User: The target is a STAS domain-containing protein from Streptomyces.

Target sequence: MSTSRGPAPVAEGDHSFFAYDDDTEWADVVLRSVHAGLGSGRRVLCDVDAKPTGVVLDVLRSGGIDVTAAQEGGRLRVATSGGFFRRHLPFDPDRVIPLVRAACAEAIADGFAGLTVLEDKSWCARGVPGAERLLEYELRLDREVYADLPVTGLCMFDRRVVPARLAGLLSGAHHSAVSATAEPEPRPFTVSALRDGAGVRLSGSADLDSRSDLAAALAAITGIPGPTVQLDLTHATFIDAEAVAALVEATHRLRRQGRRLMLHNPPYSLRRVAQLFPDECGALEVPV

Starting minibinder: MYTFEDIFESLKKFRKLLQKSVEKRFDEESKKKLKKVLDKVKEYVEKHKRINKEYFIELLEESGLEEENKEFVKEIMEVSFKNYFEKEEEEEEE

Structure prediction before any mutation:
Amino acid sequence: MSTSRGPAPVAEGDHSFFAYDDDTEWADVVLRSVHAGLGSGRRVLCDVDAKPTGVVLDVLRSGGIDVTAAQEGGRLRVATSGGFFRRHLPFDPDRVIPLVRAACAEAIADGFAGLTVLEDKSWCARGVPGAERLLEYELRLDREVYADLPVTGLCMFDRRVVPARLAGLLSGAHHSAVSATAEPEPRPFTVSALRDGAGVRLSGSADLDSRSDLAAALAAITGIPGPTVQLDLTHATFIDAEAVAALVEATHRLRRQGRRLMLHNPPYSLRRVAQLFPDECGALEVPV
Amino acid sequence: MYTFEDIFESLKKFRKLLQKSVEKRFDEESKKKLKKVLDKVKEYVEKHKRINKEYFIELLEESGLEEENKEFVKEIMEVSFKNYFEKEEEEEEE
């Protein structure tokens, strides 16, 4: 008796992150996640990146799933290379999010309790056009899908091809992570979705060490819909002068779109920079 | 995690920020004194591939700048490089 039928790796309704570095670990998590999704009465979509669909189906059969019956009954669908949501390039969250929502609505209309999505997104490391918008997509999914639809999601990344820095940044954008054999490296900077508004939370330090991570986060927030983007800085421990300048530029970028960037609970370092450079920082908006 | 190129680009942006900040605040003699300090800091960074806090402060103290102007420069240095200096100290201790 193996751990392949152990507890579900993903809680229902979660937007979960899974980084794997061998195919045995991958197969175990995939099997347990499919079992859990089917057992909860959900339609299961399983999109593998570079693996043939036959490999996935064999894993599921070996774990006792009648894949023929599940596929014929519409309970299980398997695709490769973004076949469910990424068929069109460049990758575009504005097109993909409605497709995810529609897939959930279809599952409900067909009598299922909701949707379980297992999606291998290792394609983000292969130069796919639009892949730079993946962080935006993951941040938008929480409010635009998971908050009001019965969707359970497992986002899978092959650590053998996805750079550790990128995997770490993406991990912070998810609600939870599946425990794997290897711990991710500590991150000095993370970005996560807000549950109660259109925006993100920045955590940790925005300095020389995190320049590219901050740039990616600020690029992602331009894609978050709505007239005002909320930026929660409660857990930002330090924001250096160059990072403040990046926030000013992001504020102007949103204003050119007729939108606002609101900074909540700025750290002392940001407030000090604003005191030292009032003309340069005047665009920044902090609610009272 | 950061390269020399990253450090040098941050120094360039710091110099630009500081120059803009002192344009209305410093008279022409004080701007010349500051430029001499910044040029020596740049030479140090080019040679040693890092920004040295103690050397920068030493150059400011020797610059002939008035005390309030030296303190202004030190404050801008702190909001630009505080975490960098702290991380460099930690690495030296290891």

The structures and binding changes discussed here are all computed predictions, not experimental observations.

Would S21→I strengthen how the binder grips the target?

Reply: No, the predicted grip is far weaker. The binder's S21, in helix 1, rests against the target's F277, and with isoleucine there is no reliable bound structure. A greasy side chain might seem a good partner for an aromatic ring, but there is probably too little room for one.

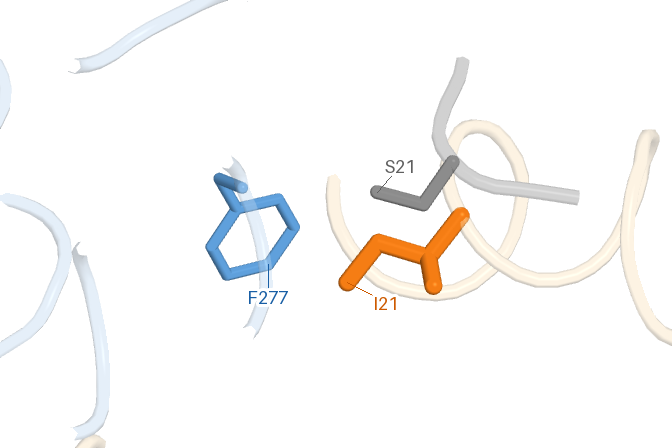
S21→I beside the target's F277, with the old side chain in gray, the new one in orange and target residues in blue. Throughout, dashed lines are the polar contacts of just the one model drawn; the text counts only contacts that most of the models share.

User: Does V79→I weaken the interaction?

Reply: Yes, it is predicted to weaken. In the binder's helix 4, V79 makes a backbone hydrogen bond with the target's A241 and lies against R272, V273 and L276. Isoleucine keeps the bond but, of those three, touches only V273. The binder's E75 gains packing with R272, while its N83 loses the target's S205 and F238, and its K87 loses D207. Extra bulk on a side chain that branches beside the backbone may shift the helix.

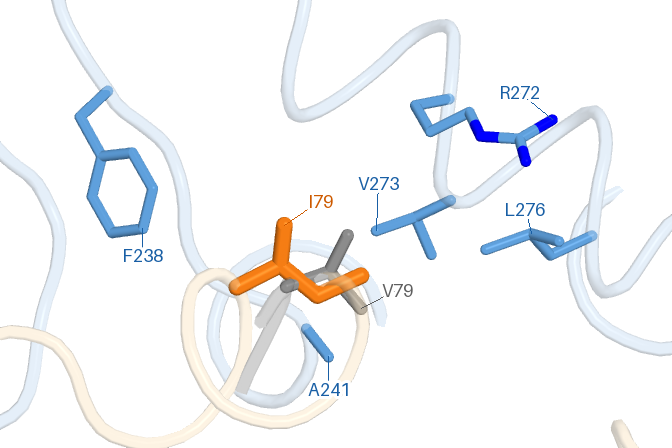
V79→I with the target's F238, A241, R272, V273 and L276.

User: If the binder carried L17→T, would its binding get stronger?

Reply: No, it would be expected to weaken sharply. L17 extends from the binder's helix 1 to meet the target's F277, and the mutant cannot be placed with confidence. Threonine is shorter and partly polar, so it likely covers the ring poorly.

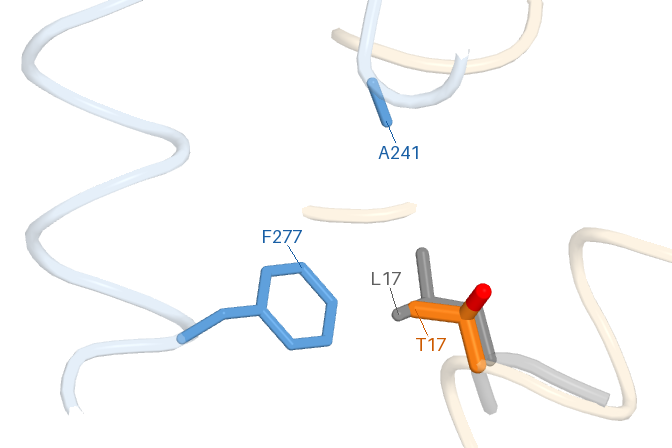
L17→T with the target's A241 and F277.

User: Would K82→P tighten or loosen the grip?

Reply: Loosen it greatly, in the prediction. The binder's K82 lies against the target's F238, and this mutant has no dependable docked position. Proline lacks both lysine's reach and the backbone NH that a helix needs, so it may distort helix 4.

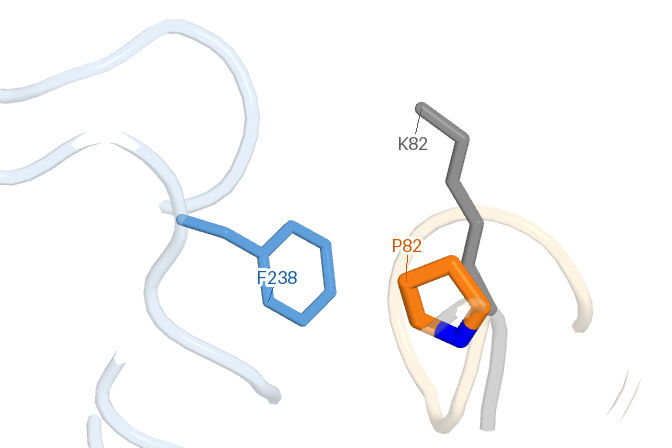
K82→P beside the target's F238.

User: If K20→M were made, would you call the result a stronger or weaker binder?

Reply: Much weaker, as modelled. K20, in the binder's helix 1, touches the target's E280 and forms a salt bridge with it. With methionine, the binding arrangement becomes uncertain. It has similar length but no charge, which plausibly makes it a poor neighbour for a glutamate.

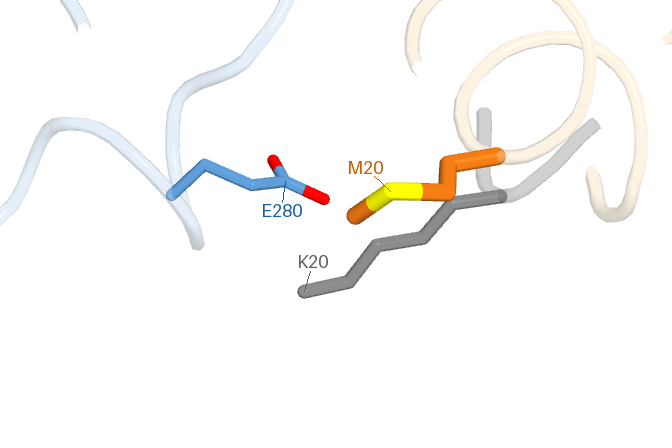
K20→M beside the target's E280.

User: Would L17→F strengthen the grip?

Reply: No, the computed grip weakens severely. Leucine's contact with the target's F277 gives way to a complex too uncertain to interpret. Since both smaller threonine and larger phenylalanine fare badly, this binder position seems to need leucine's size and shape as well as its hydrophobicity.

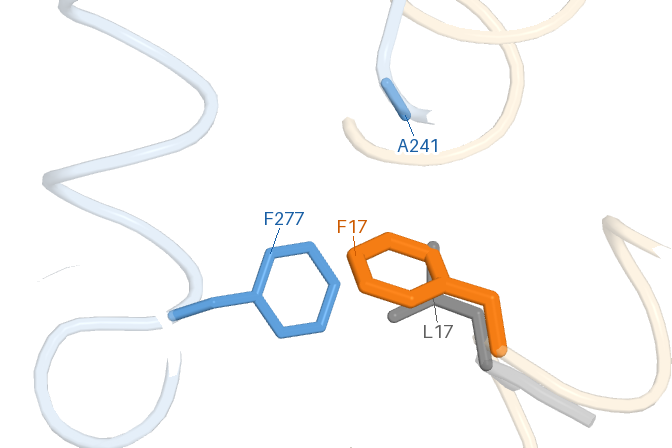
L17→F with the target's A241 and F277.

User: Does V22→A weaken the interaction?

Reply: No, the predicted interaction tightens, and this mutant becomes the template. Neither valine nor alanine at this spot in the binder's helix 1 touches the target consistently. Elsewhere, the binder's V79 loses contact with the target's L276, and its K87 loses the salt bridge to D207, so the contacts don't explain the gain. Alanine favors helices more than valine does, and may steady the binder's own fold.

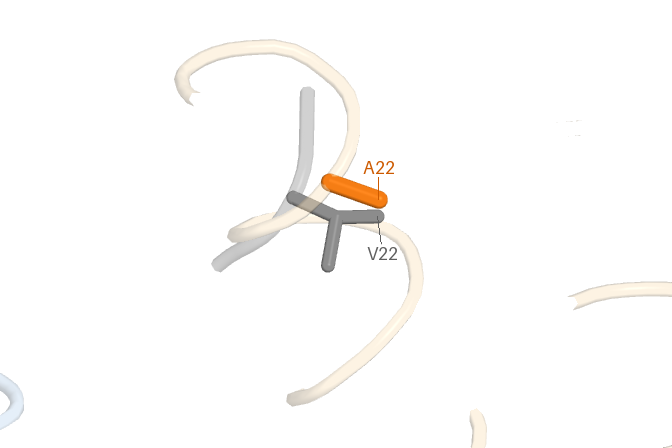
V22→A, with no target residue near enough to be drawn.

User: If the template carried F72→Y, would its binding get stronger?

Reply: No, it is predicted to get much weaker. At this position in the binder's helix 4, both rings lie against the target's L276, so no lost contact accounts for the drop. One possibility is that tyrosine's hydroxyl sits in nonpolar surroundings without a hydrogen-bond partner.

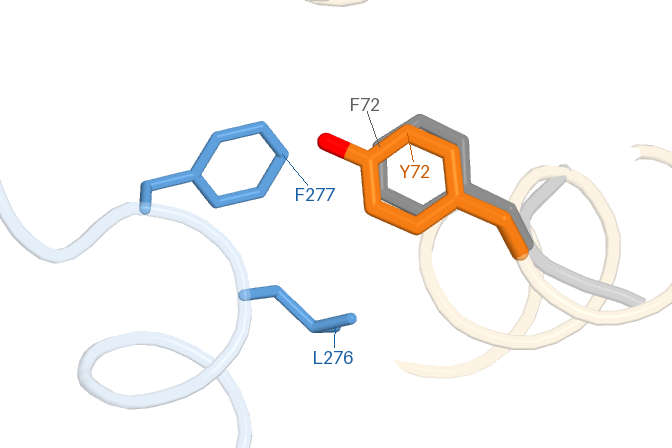
F72→Y with the target's L276 and F277.

User: Would S21→D tighten or loosen the grip?

Reply: Loosen it considerably, by the prediction. The template's S21 only grazes the target's F277, and aspartate leaves no trustworthy bound structure. Like isoleucine, it is bigger than serine, which again suggests crowding. A negative charge beside an aromatic ring may add to the cost.

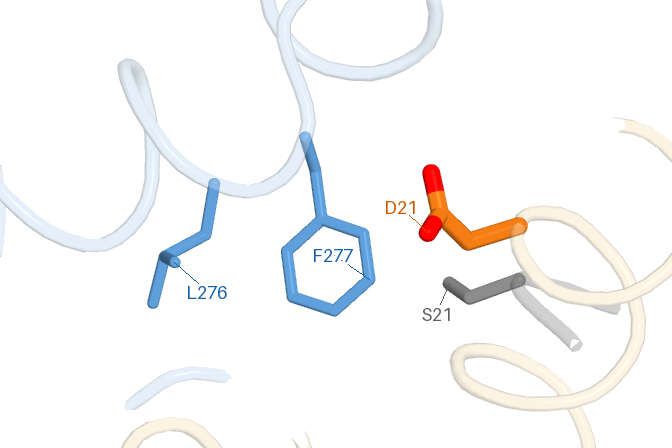
S21→D with the target's L276 and F277.

User: With Y2→R, would you call the result a stronger or weaker binder?

Reply: Weaker, as computed. Y2, in the loop at the start of the binder, rests on the target's L208 and D209. Arginine still touches L208 and makes a salt bridge with D209, but the binder's Y84 loses its own contact with L208. The new charge pair apparently does not make up for the packing that the ring supports.

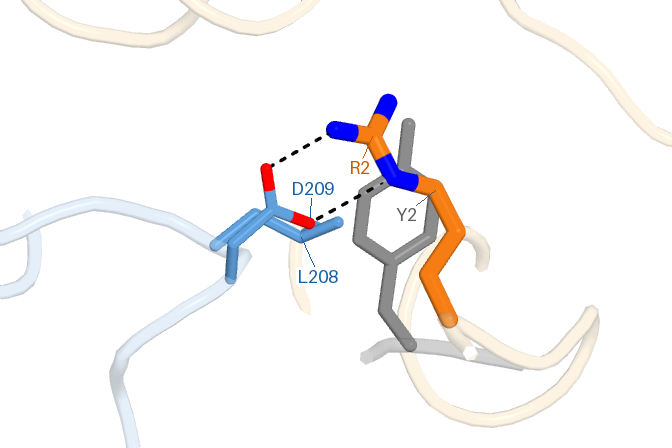
Y2→R with the target's L208 and D209.

User: Would K20→L strengthen the grip?

Reply: No, it is expected to weaken the grip greatly. The template's K20 forms a salt bridge with the target's E280, whereas the leucine mutant has no well-defined placement. Together with methionine, this suggests that a purely hydrophobic side chain is unwelcome next to that acidic residue.

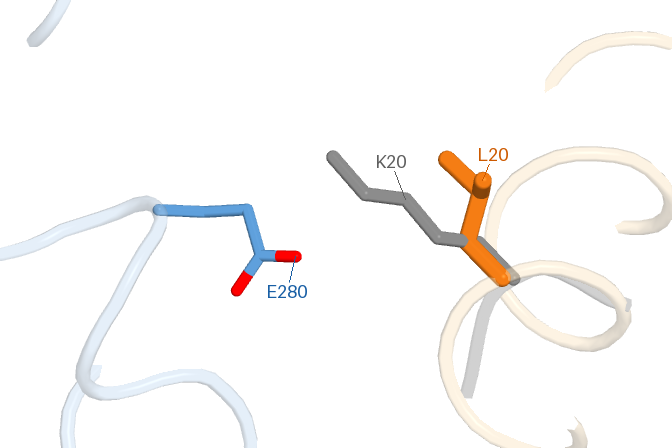
K20→L, laid onto the template's pose, beside the target's E280.

User: Does Y2→I weaken the interaction?

Reply: Yes, the predicted loss is large. The binder's tyrosine covers the target's L208 and D209, but with isoleucine the complex is no longer modelled reliably. Tyrosine and arginine both offer reach, a flat surface and a polar end. Isoleucine offers none of these, which may be why it does worst on this part greasy, part charged patch.

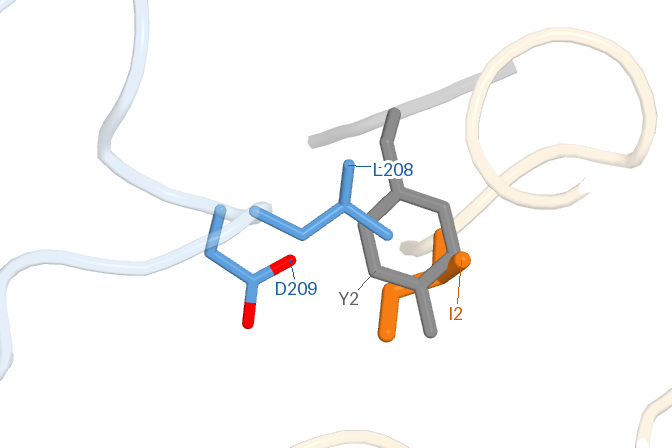
Y2→I with the target's L208 and D209.

User: If the template carried S80→A, would its binding get stronger?

Reply: No, modelled binding would weaken a great deal. S80, in the binder's helix 4, just brushes the target's D240 and A241. In the mutant, the backbone hydrogen bond with A241 moves from the binder's V79 to A80. The binder's K20 gains packing with the target's E280 and its Y84 a hydrogen bond to R211, but its E75 comes away from L276 and its N83 from F238. Removing the hydroxyl seems to reseat the helix less favorably.

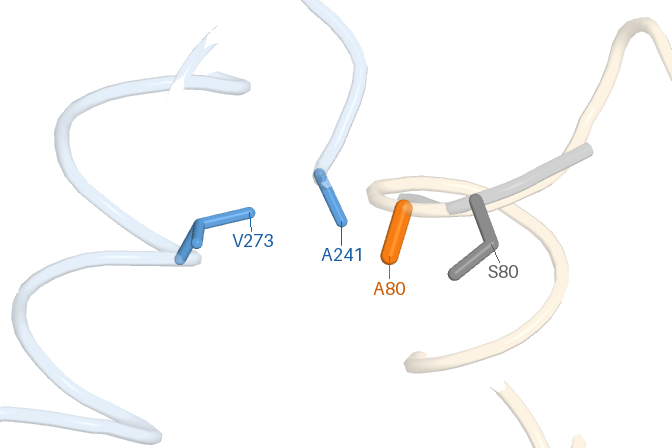
S80→A with the target's A241 and V273.

User: Would V79→L tighten or loosen the grip?

Reply: Tighten it, in the prediction, so this mutant is the new template, with A22 retained. Leucine keeps valine's backbone hydrogen bond to the target's A241 and its contacts with R272 and V273, and also reaches S269. The binder's I76 now meets the target's L276 too. Leucine and isoleucine are the same size, so shape is the likely difference: leucine branches farther from the backbone, which may suit both the helix and the target's surface.

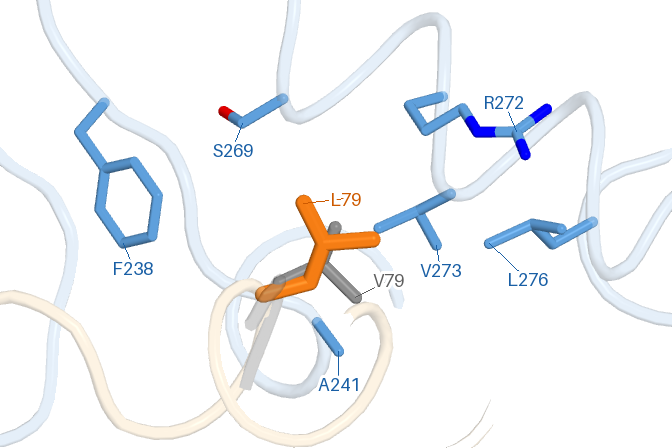
V79→L with the target's F238, A241, S269, R272, V273 and L276.

User: If E75→K were made, would you call the result a stronger or weaker binder?

Reply: Far weaker, as predicted. E75, in the binder's helix 4, lies against the target's R272 and L276 and forms a salt bridge with R272. The lysine mutant yields no convincing bound arrangement, probably because reversing the charge turns that attraction into repulsion.

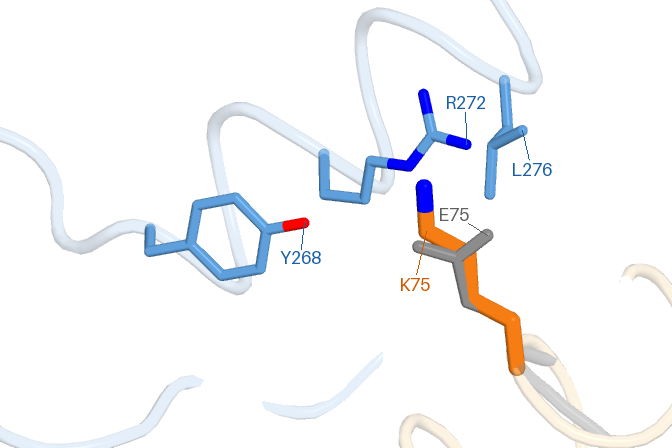
E75→K, laid onto the template's pose, with the target's Y268, R272 and L276.

User: Would S21→G strengthen the grip?

Reply: Yes, it strengthens predicted binding, and G21 joins A22 and L79 in the template. Like serine, glycine only skims the target's F277. The binder's K20 loses its salt bridge to the target's E280, and its I76 loses contact with L276, so added contacts are not the explanation. Given the isoleucine and aspartate results, removing the side chain plausibly relieves crowding near F277. It also appears that K20's salt bridge is dispensable, even though lysine beats both hydrophobic replacements.

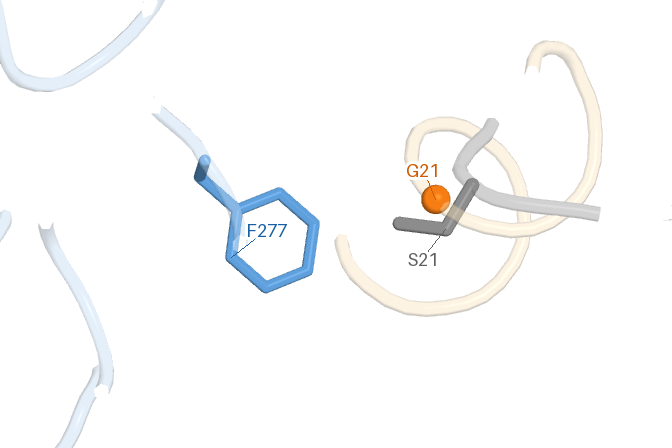
S21→G beside the target's F277.

User: Does S10→Q weaken the interaction?

Reply: Yes, the computed interaction weakens, and the template keeps serine. S10, in the binder's helix 1, hydrogen-bonds to the target's R211 and E242, while glutamine bonds only to R211. The binder's L79, N83 and Y84 also lose packing with the target's R272, F238 and L208, respectively. The longer side chain may push the surfaces apart enough to disturb helix 4.

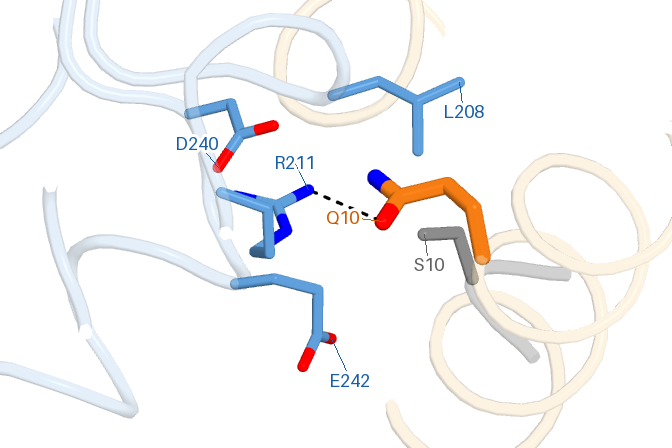
S10→Q with the target's L208, R211, D240 and E242.

User: Which design is best overall?

Reply: The template carrying S21→G, V22→A and V79→L. It is predicted to bind far better than the starting design, and its interface is modelled with confidence.

Final sequence: MYTFEDIFESLKKFRKLLQKGAEKRFDEESKKKLKKVLDKVKEYVEKHKRINKEYFIELLEESGLEEENKEFVKEIMELSFKNYFEKEEEEEEE

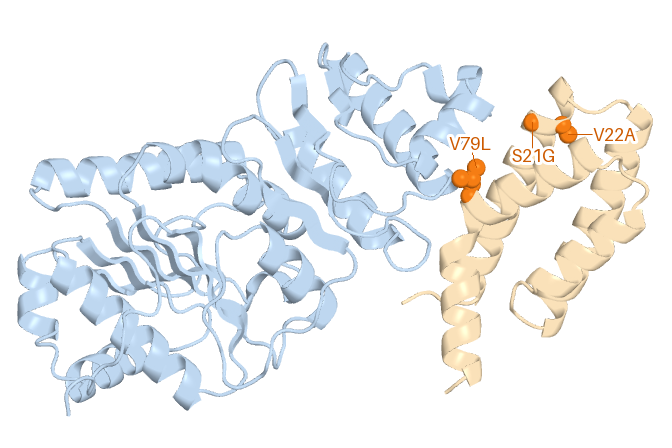
The whole final complex, with the target in pale blue, the binder in pale orange and side chains that differ from the start as orange spheres.

User: What does this target want from a binder?

Reply: The predictions favor closely fitted hydrophobic side chains from helices 1 and 4 around the target's V273, L276 and F277. On the binder, that means leucine at 17, phenylalanine at 72 and leucine at 79, whose backbone also bonds to the target's A241. They favor very little bulk at binder position 21, where glycine does best, and alanine over valine at 22, away from the target.

Around that core, they favor matched polar partners: the binder's E75 for the target's R272, its small S10 for R211 and E242, and its K20 near E280. Serine is preferred to alanine at binder position 80, and tyrosine at position 2 suits the target's L208 and D209. The binder's K82 lies against the target's F238, though only proline is tested in its place.

Other modelled contacts are not tested by any mutant. In helix 1, the binder's K13 and K24 form salt bridges with the target's E242 and D279, and its R25 bonds to the backbone of L276. In helix 4, its I76 meets the target's F277, N83 bonds to S205 and D207, Y84 covers L208, and K87 pairs with D209.

The predictions argue against larger side chains at binder positions 10 and 21, hydrophobic ones at 20, a positive charge at 75 and proline in helix 4. They also warn against assuming that similar residues are interchangeable: isoleucine at 79, tyrosine at 72 and phenylalanine at 17 all look like modest changes, yet each is expected to weaken binding.